Redesigning a minibinder against a Bacteroides WxcM-like protein

Target sequence: MIENDVVIGNNVTVKCGVQIWDGIELEDGVMVGANTTFTNDMYPRSKNREWKLLKTKVCKGASIGAGTTILPGLVIGENAMIGAGSVVTKSVPAGEIWVGNPAKFLRKIDEQ

Starting binder, 75 residues: MRVTVEVEVKARNEAQVRRRGARAARAMFPAIRPGELDAEVIDIEKLTPPDGNGESTYLVTVILVWNPGRRAHHN

This is the structural model for those sequences.
């Protein structure tokens, strides 16, 4: 008996072509651009039954550009921004802008 | 929980746009039981003129409200 493991905050926007499956948490103010893919890393070795659902967290205010692929088990930090078409292979610190395949630090978001 | 989603649907009239938009929006969250998602269409933008079947493509903005709480049963 397994509960759903989806956590979604308020004022979240999810554009076309995105599926939010089990193990994804989207905090308040998150924007997920069209056709973003949240991948999972399950080993279908039924004999073993030891695979785990890796959880992905998109923190408050973060935005994910269209066509981005996010590998499993990552944390996208508060107000982080992911450029369109990126492949995110590592967690992204709060307040940073990352782009590319693989996504790399581009710059910090301007100060408040 | 309140999520704003955008979906594109083809439809002949507003009633179809609303039904198809709400269905497409719920399908974006396959891990959430359909009965726990209330869907409200808040914007409809016609993107194309009618095609040969009288259908246009619409961009539909839907608010989904997730109510995972317990509900009382009536009959």
């Amino acid at each position: 008996m397994i509960e759903n493991d989806v956590v979604i905050g308020n004022n979240v926007t999810v554009k076309c072509g995105v599926q939010i499956w089990d193990g994804i948490e989207l905090e308040d103010g998150v924007m997920v651009g069209a056709n973003t893919t949240f991948t999972n890393d399950m080993y279908p070795r039924s004999k073993n039954r030891e695979w785990k659902l890796l959880k992905t967290k998109v923190c408050k205010g973060a935005s994910i550009g269209a066509g981005t692929t996010i590998l499993p088990g990552l944390v996208i930090g508060e107000n982080a921004m992911i450029g369109a078409g990126s492949v995110v292979t590592k967690s992204v610190p709060a307040g940073e802008i990352w782009v590319g395949n693989p996504a790399k630090f581009l710059r910090k978001i301007d100060e408040q | 929980m309140r999520v704003t989603v955008e979906v594109e649907v083809k439809a002949r009239n507003e009633a179809q746009v609303r039904r198809r938009g709400a269905r497409a929006a719920r399908a974006m969250f396959p891990a959430i039981r359909p009965g726990e998602l209330d869907a409200e269409v808040i914007d409809i933008e016609k993107l194309t003129p009618p095609d040969g079947n009288g259908e246009s493509t619409y961009l539909v903005t839907v608010i989904l409200v997730w109510n995972p709480g317990r509900r009382a049963h009536h009959n």

The binder's first strand pairs with the target through backbone hydrogen bonds: R2 with target N11, T4 with target V12 and V14, and E6 with target V14 and C16. E6 also forms a salt bridge with target K15. Binder M1, V3, M28, F29 and W66 cover a hydrophobic patch made of target V6, I8, V12, V14, V18 and I20, while binder A31 sits by target N4 and D22. All structures and outcomes here are computed, not measured.

1. The binder bearing M1Q/T4H is predicted to perform about like the starting design, which is kept. Q1 only grazes target I8 and N10, whereas M1 rested against I8. H4 preserves the backbone bonds to target V12 and V14, so this pairing does not seem to require threonine.

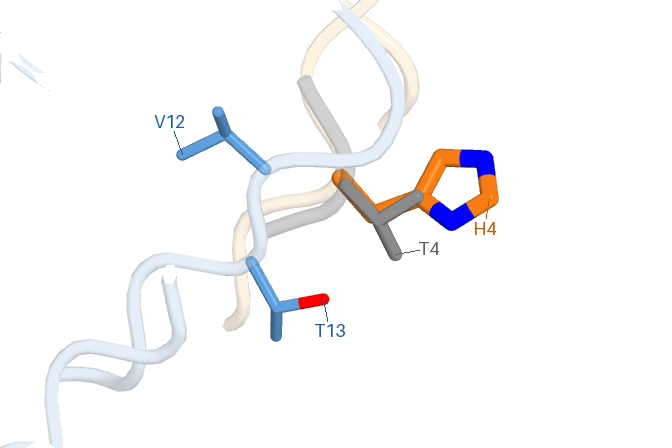
T4H beside target V12 and T13, with the old side chain gray, the new one orange and target residues blue. These views use one predicted model apiece and draw its polar contacts as dashes; the text counts only contacts that most of the models share.

2. Modeling suggests that with Q16E/W66Q the binder gains a great deal of affinity. Helix position 16 stays clear of the target, and Q66, in the third strand, gives up the tryptophan's contact with target V6. Binder V3 loses target I8, but R2 adds a backbone bond to target G9. Extended strand pairing may help, though neither replacement can be credited alone. This becomes the best design so far.

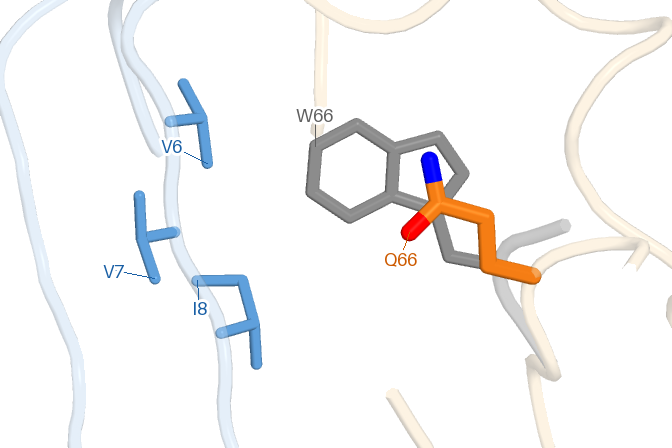
W66Q with target V6, V7 and I8.

3. The modeled complex suggests that E8K/A27S/E45Q tightens binding further. Binder position 8 brushes target C16 before and after, as helix position 27 does target Q19, and position 45 makes no lasting contact. The contacts do not explain the gain, though removing negative charge could suit an acidic target. All three replacements are carried forward.

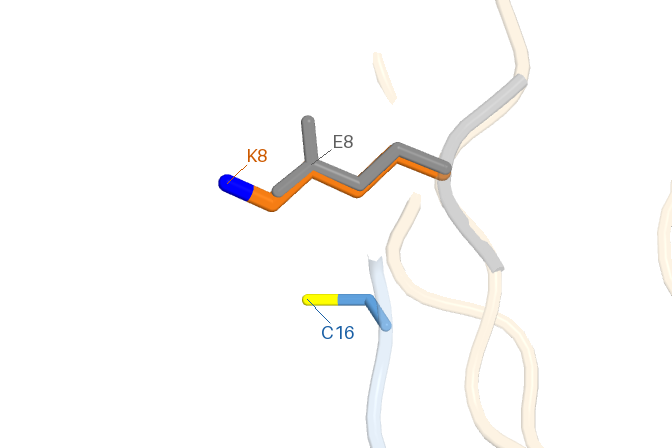
E8K beside target C16.

4. The A31R/N53D mutant is predicted to fall far below the best design so far. In the loop after the helix, R31 reaches target V6 and forms a salt bridge with target D22, but loses alanine's backbone bond to target N4. Loop position 53 remains away from the target. An appealing charge pair does not guarantee a better design.

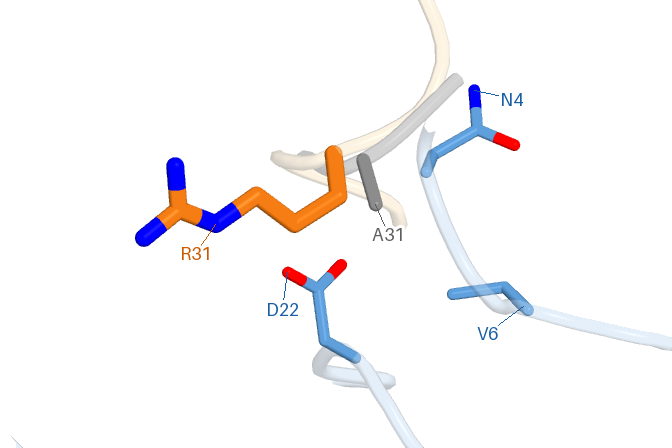
A31R among target N4, V6 and D22.

5. With T4V/I32L, modeling suggests that the binder loses affinity. V4 keeps the backbone bonds to target V12 and V14, while loop residue L32 loses isoleucine's faint contact with target N4 and V6. The loss could reflect either the missing threonine hydroxyl or the altered branching at position 32.

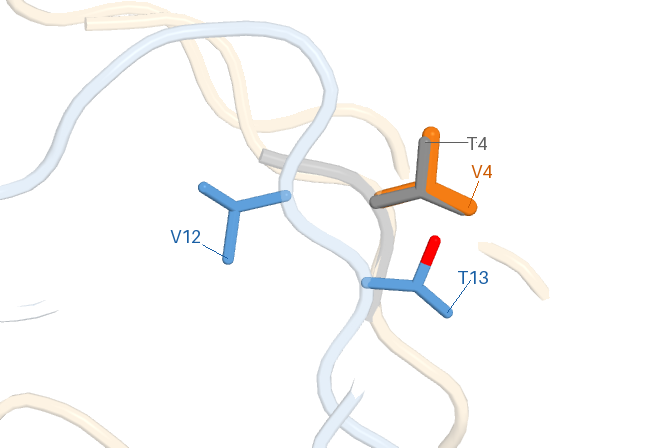
T4V beside target V12 and T13.

6. The modeled complex suggests that R2Y/T4N/V7M greatly loosens binding, and the binder can no longer be placed reliably. All three lie in the pairing strand, where R2 bonded to target G9, N10 and N11, T4 bonded to target V12 and V14, and V7 skimmed target C16. Asparagine favors strands less than threonine does, one possible cause.

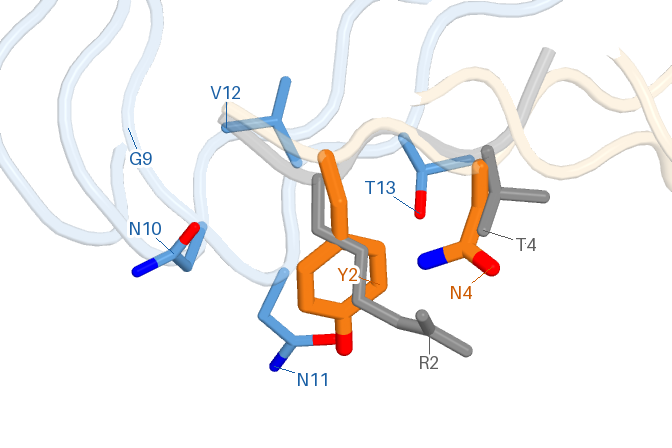
R2Y and T4N along target G9, N10, N11, V12 and T13.

7. The binder bearing V7T/A31R is expected to underperform the best design so far. T7 brushes target C16 as valine did. This time R31 keeps the backbone bond to target N4 while adding contacts with target V6 and W21 and the salt bridge to D22. The contacts do not account for the loss, but both mutants containing R31 fare poorly, which casts suspicion on it.

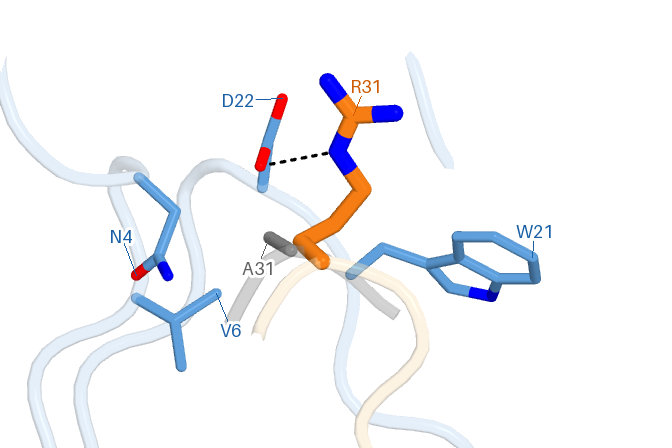
A31R with target N4, V6, W21 and D22.

8. Modeling suggests that M28W/A31I costs much of the affinity, and no dependable binding position emerges. Binder M28 lay against target V14 and V18 and made a backbone bond to target I20, while A31 nestled by target D22. Rigid tryptophan may not fit where flexible methionine does, and branched isoleucine may crowd the loop.

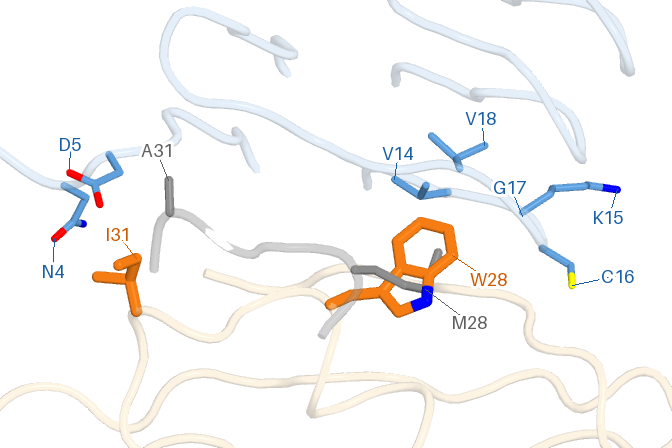
M28W and A31I with target N4, D5, V14, K15, C16, G17 and V18.

9. The modeled complex suggests that R2K/I32L loosens binding. K2 retains the positive charge and the bonds to target G9, N10 and N11, and L32 grazes target N4 and V6 as isoleucine did. These contacts offer no explanation. I32L also appears in mutant 5, making it a suspect, although it is never tested alone.

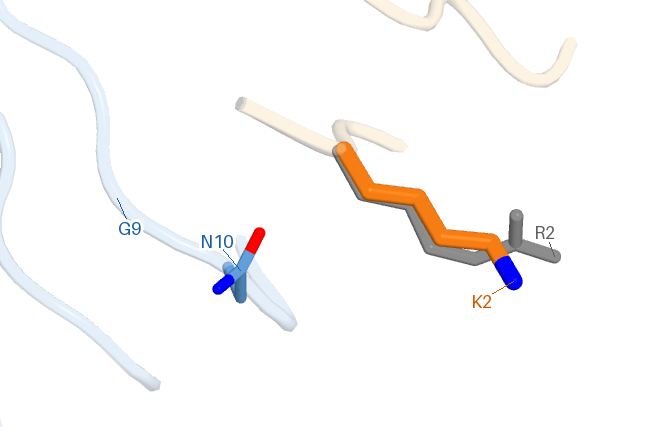
R2K beside target G9 and N10.

10. The E6N/S27A/M28Y mutant is predicted to bind far less well than the best design so far, and its placement is uncertain. Neutral N6 cannot make glutamate's salt bridge with target K15, and Y28 again puts a ring where methionine met target V14 and V18. Either could be costly. S27A restores the original alanine near target Q19.

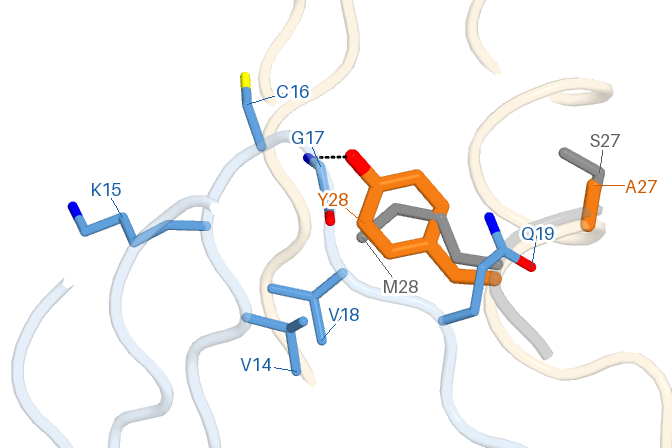
M28Y and S27A with target V14, K15, C16, G17, V18 and Q19.

11. Upon R2M/V5T, modeling suggests a drop in affinity. M2 keeps the bonds to target G9, N10 and N11, and T5 skims target V14 as valine did. Elsewhere, binder V3 gains contact with target V14 and A31 loses its bond to target N4. With the strand pairing intact, the cost may lie in losing arginine or in making position 5 polar.

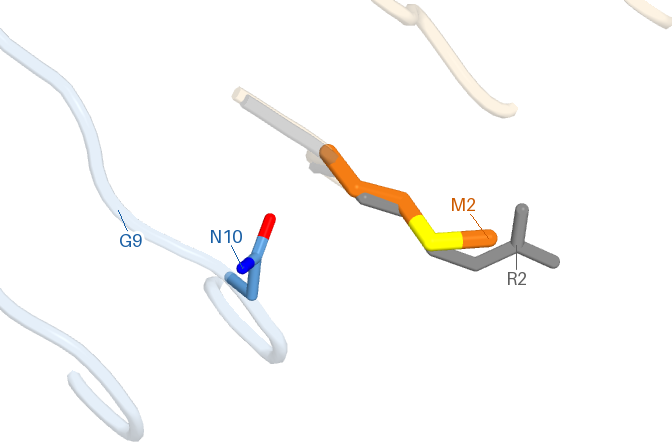
R2M beside target G9 and N10.

12. The modeled complex suggests that V3Y/I32Q/E36H sharply weakens binding, with no trustworthy arrangement of the two chains. Binder V3 sat against target V12, where tyrosine may be too large. The loop replacements alter residues with only marginal contacts, I32 with target N4 and V6, and E36 with target N4.

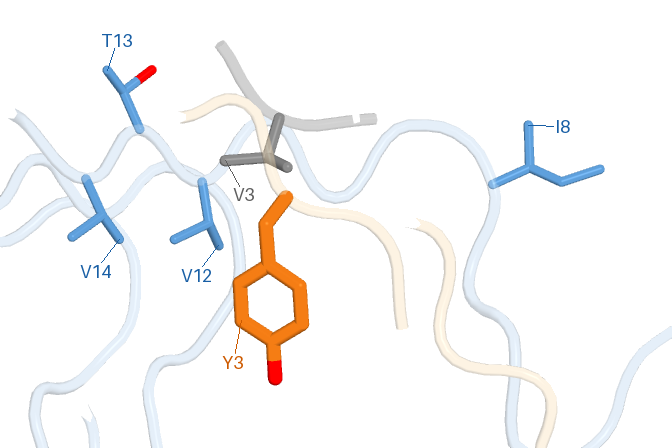
V3Y among target I8, V12, T13 and V14.

13. The binder bearing S27N/A31L is predicted to trail the best design so far by a wide margin. N27 brushes target Q19 as serine did. L31 keeps contact with target D22 and adds V6, but lacks the backbone bond to target N4. Together with the arginine and isoleucine mutants, this hints that position 31 is best kept small.

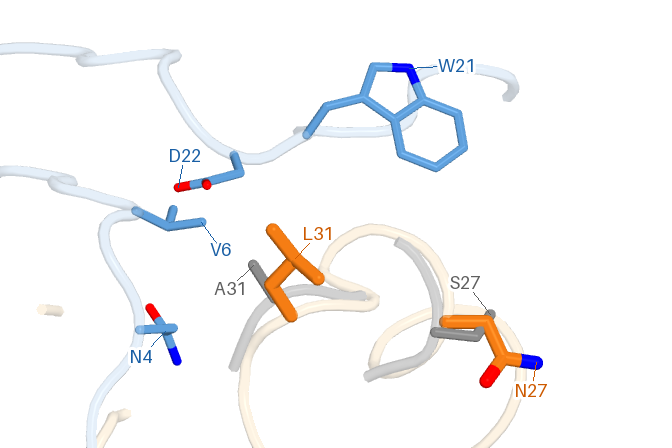
A31L and S27N, shown with target N4, V6, W21 and D22.

14. Modeling suggests that V5F/K8V/F29Y brings a large loss of affinity and leaves the binding position unresolved. In the first strand, V5 and K8 made only light contact with target V14 and C16, respectively, while loop residue F29 lay against target I8 and I20. A tyrosine hydroxyl may be unwelcome on that nonpolar surface, though added bulk at 5 or lost charge at 8 could also matter.

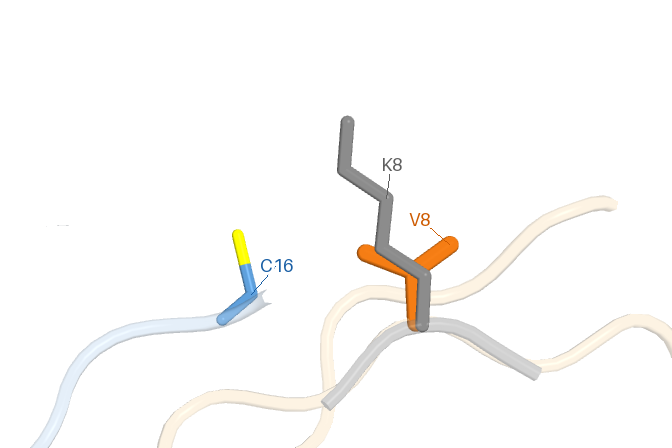
K8V near target C16, with the mutant laid onto the earlier design's pose.

15. The modeled complex suggests that R2S/I32S loosens binding greatly. S2 loses the hydrogen bonds to target G9, N10 and N11 and merely grazes that stretch. S32 stays near target N4 but no longer reaches V6. Lysine and methionine preserved the bonds at position 2, so a long side chain may help hold this end of the strand in place.

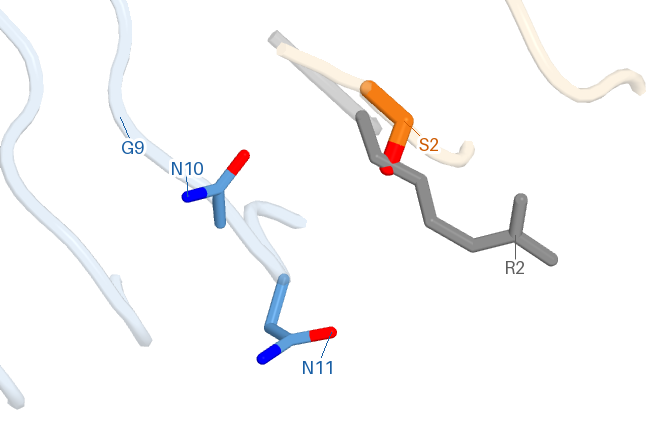
R2S beside target G9, N10 and N11.

16. The binder bearing P49D/Q66R is predicted to outperform the best design so far. Loop position 49 stays away from the target, while R66 lightly touches target N4 and V6, which glutamine did not steadily reach. Binder P30 gains contact with target I20, and A31 loses its bond to target N4, so that bond appears dispensable. The new contacts may explain the gain, and both replacements are kept.

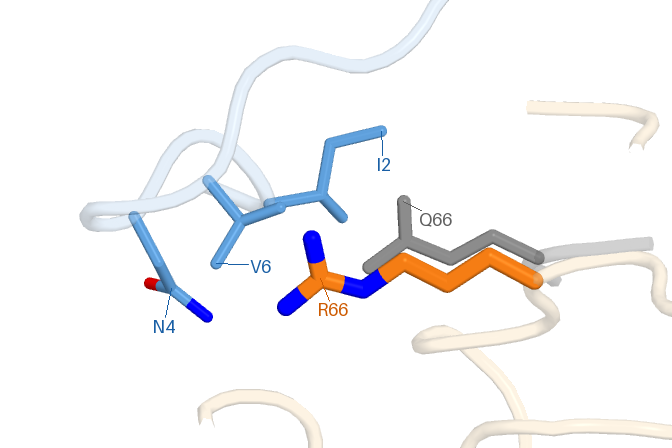
Q66R with target I2, N4 and V6.

Mutant 16 is the best design overall. It carries E8K/Q16E/A27S/E45Q/P49D/W66R relative to the start and is predicted to bind far better, with a confidently modeled interface. In the final model, binder K8 rests against target C16, S27 hydrogen-bonds to the backbone of target Q19 or through its own, and I32 meets target V6.

Final sequence: MRVTVEVKVKARNEAEVRRRGARAARSMFPAIRPGELDAEVIDIQKLTDPDGNGESTYLVTVILVRNPGRRAHHN

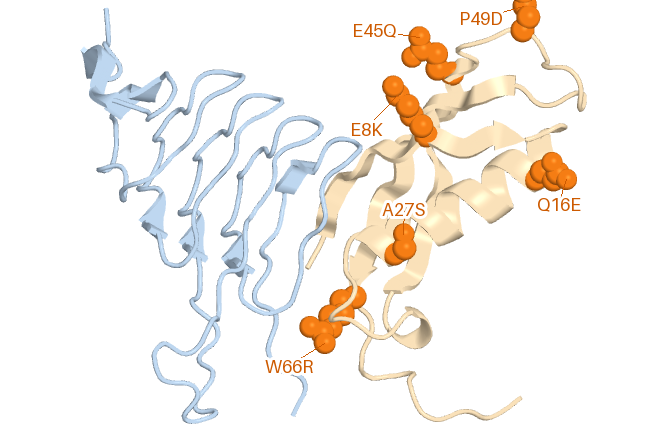
The final complex, with the target pale blue, the binder pale orange and side chains that differ from the start as orange spheres.

The predictions favor a binder whose first strand pairs through positions 2, 4 and 6 with the target stretch from G9 to C16. They favor arginine at 2, threonine or possibly histidine at 4, and glutamate at 6 facing target K15. Alongside it, they favor nonpolar side chains fitted to the hydrophobic patch: binder V3 against target V12, M28 against V14 and V18, F29 against I8 and I20, P30 against I20 and W21, and I32 against V6. Alanine is preferred at 31, beside target D22, and position 66 does not need tryptophan.

The predictions disfavor aromatic rings at binder positions 3 and 28, larger side chains at 31 even when they add a salt bridge, and replacements of R2 or I32. Because every mutant combines replacements, these single-position preferences remain inferences.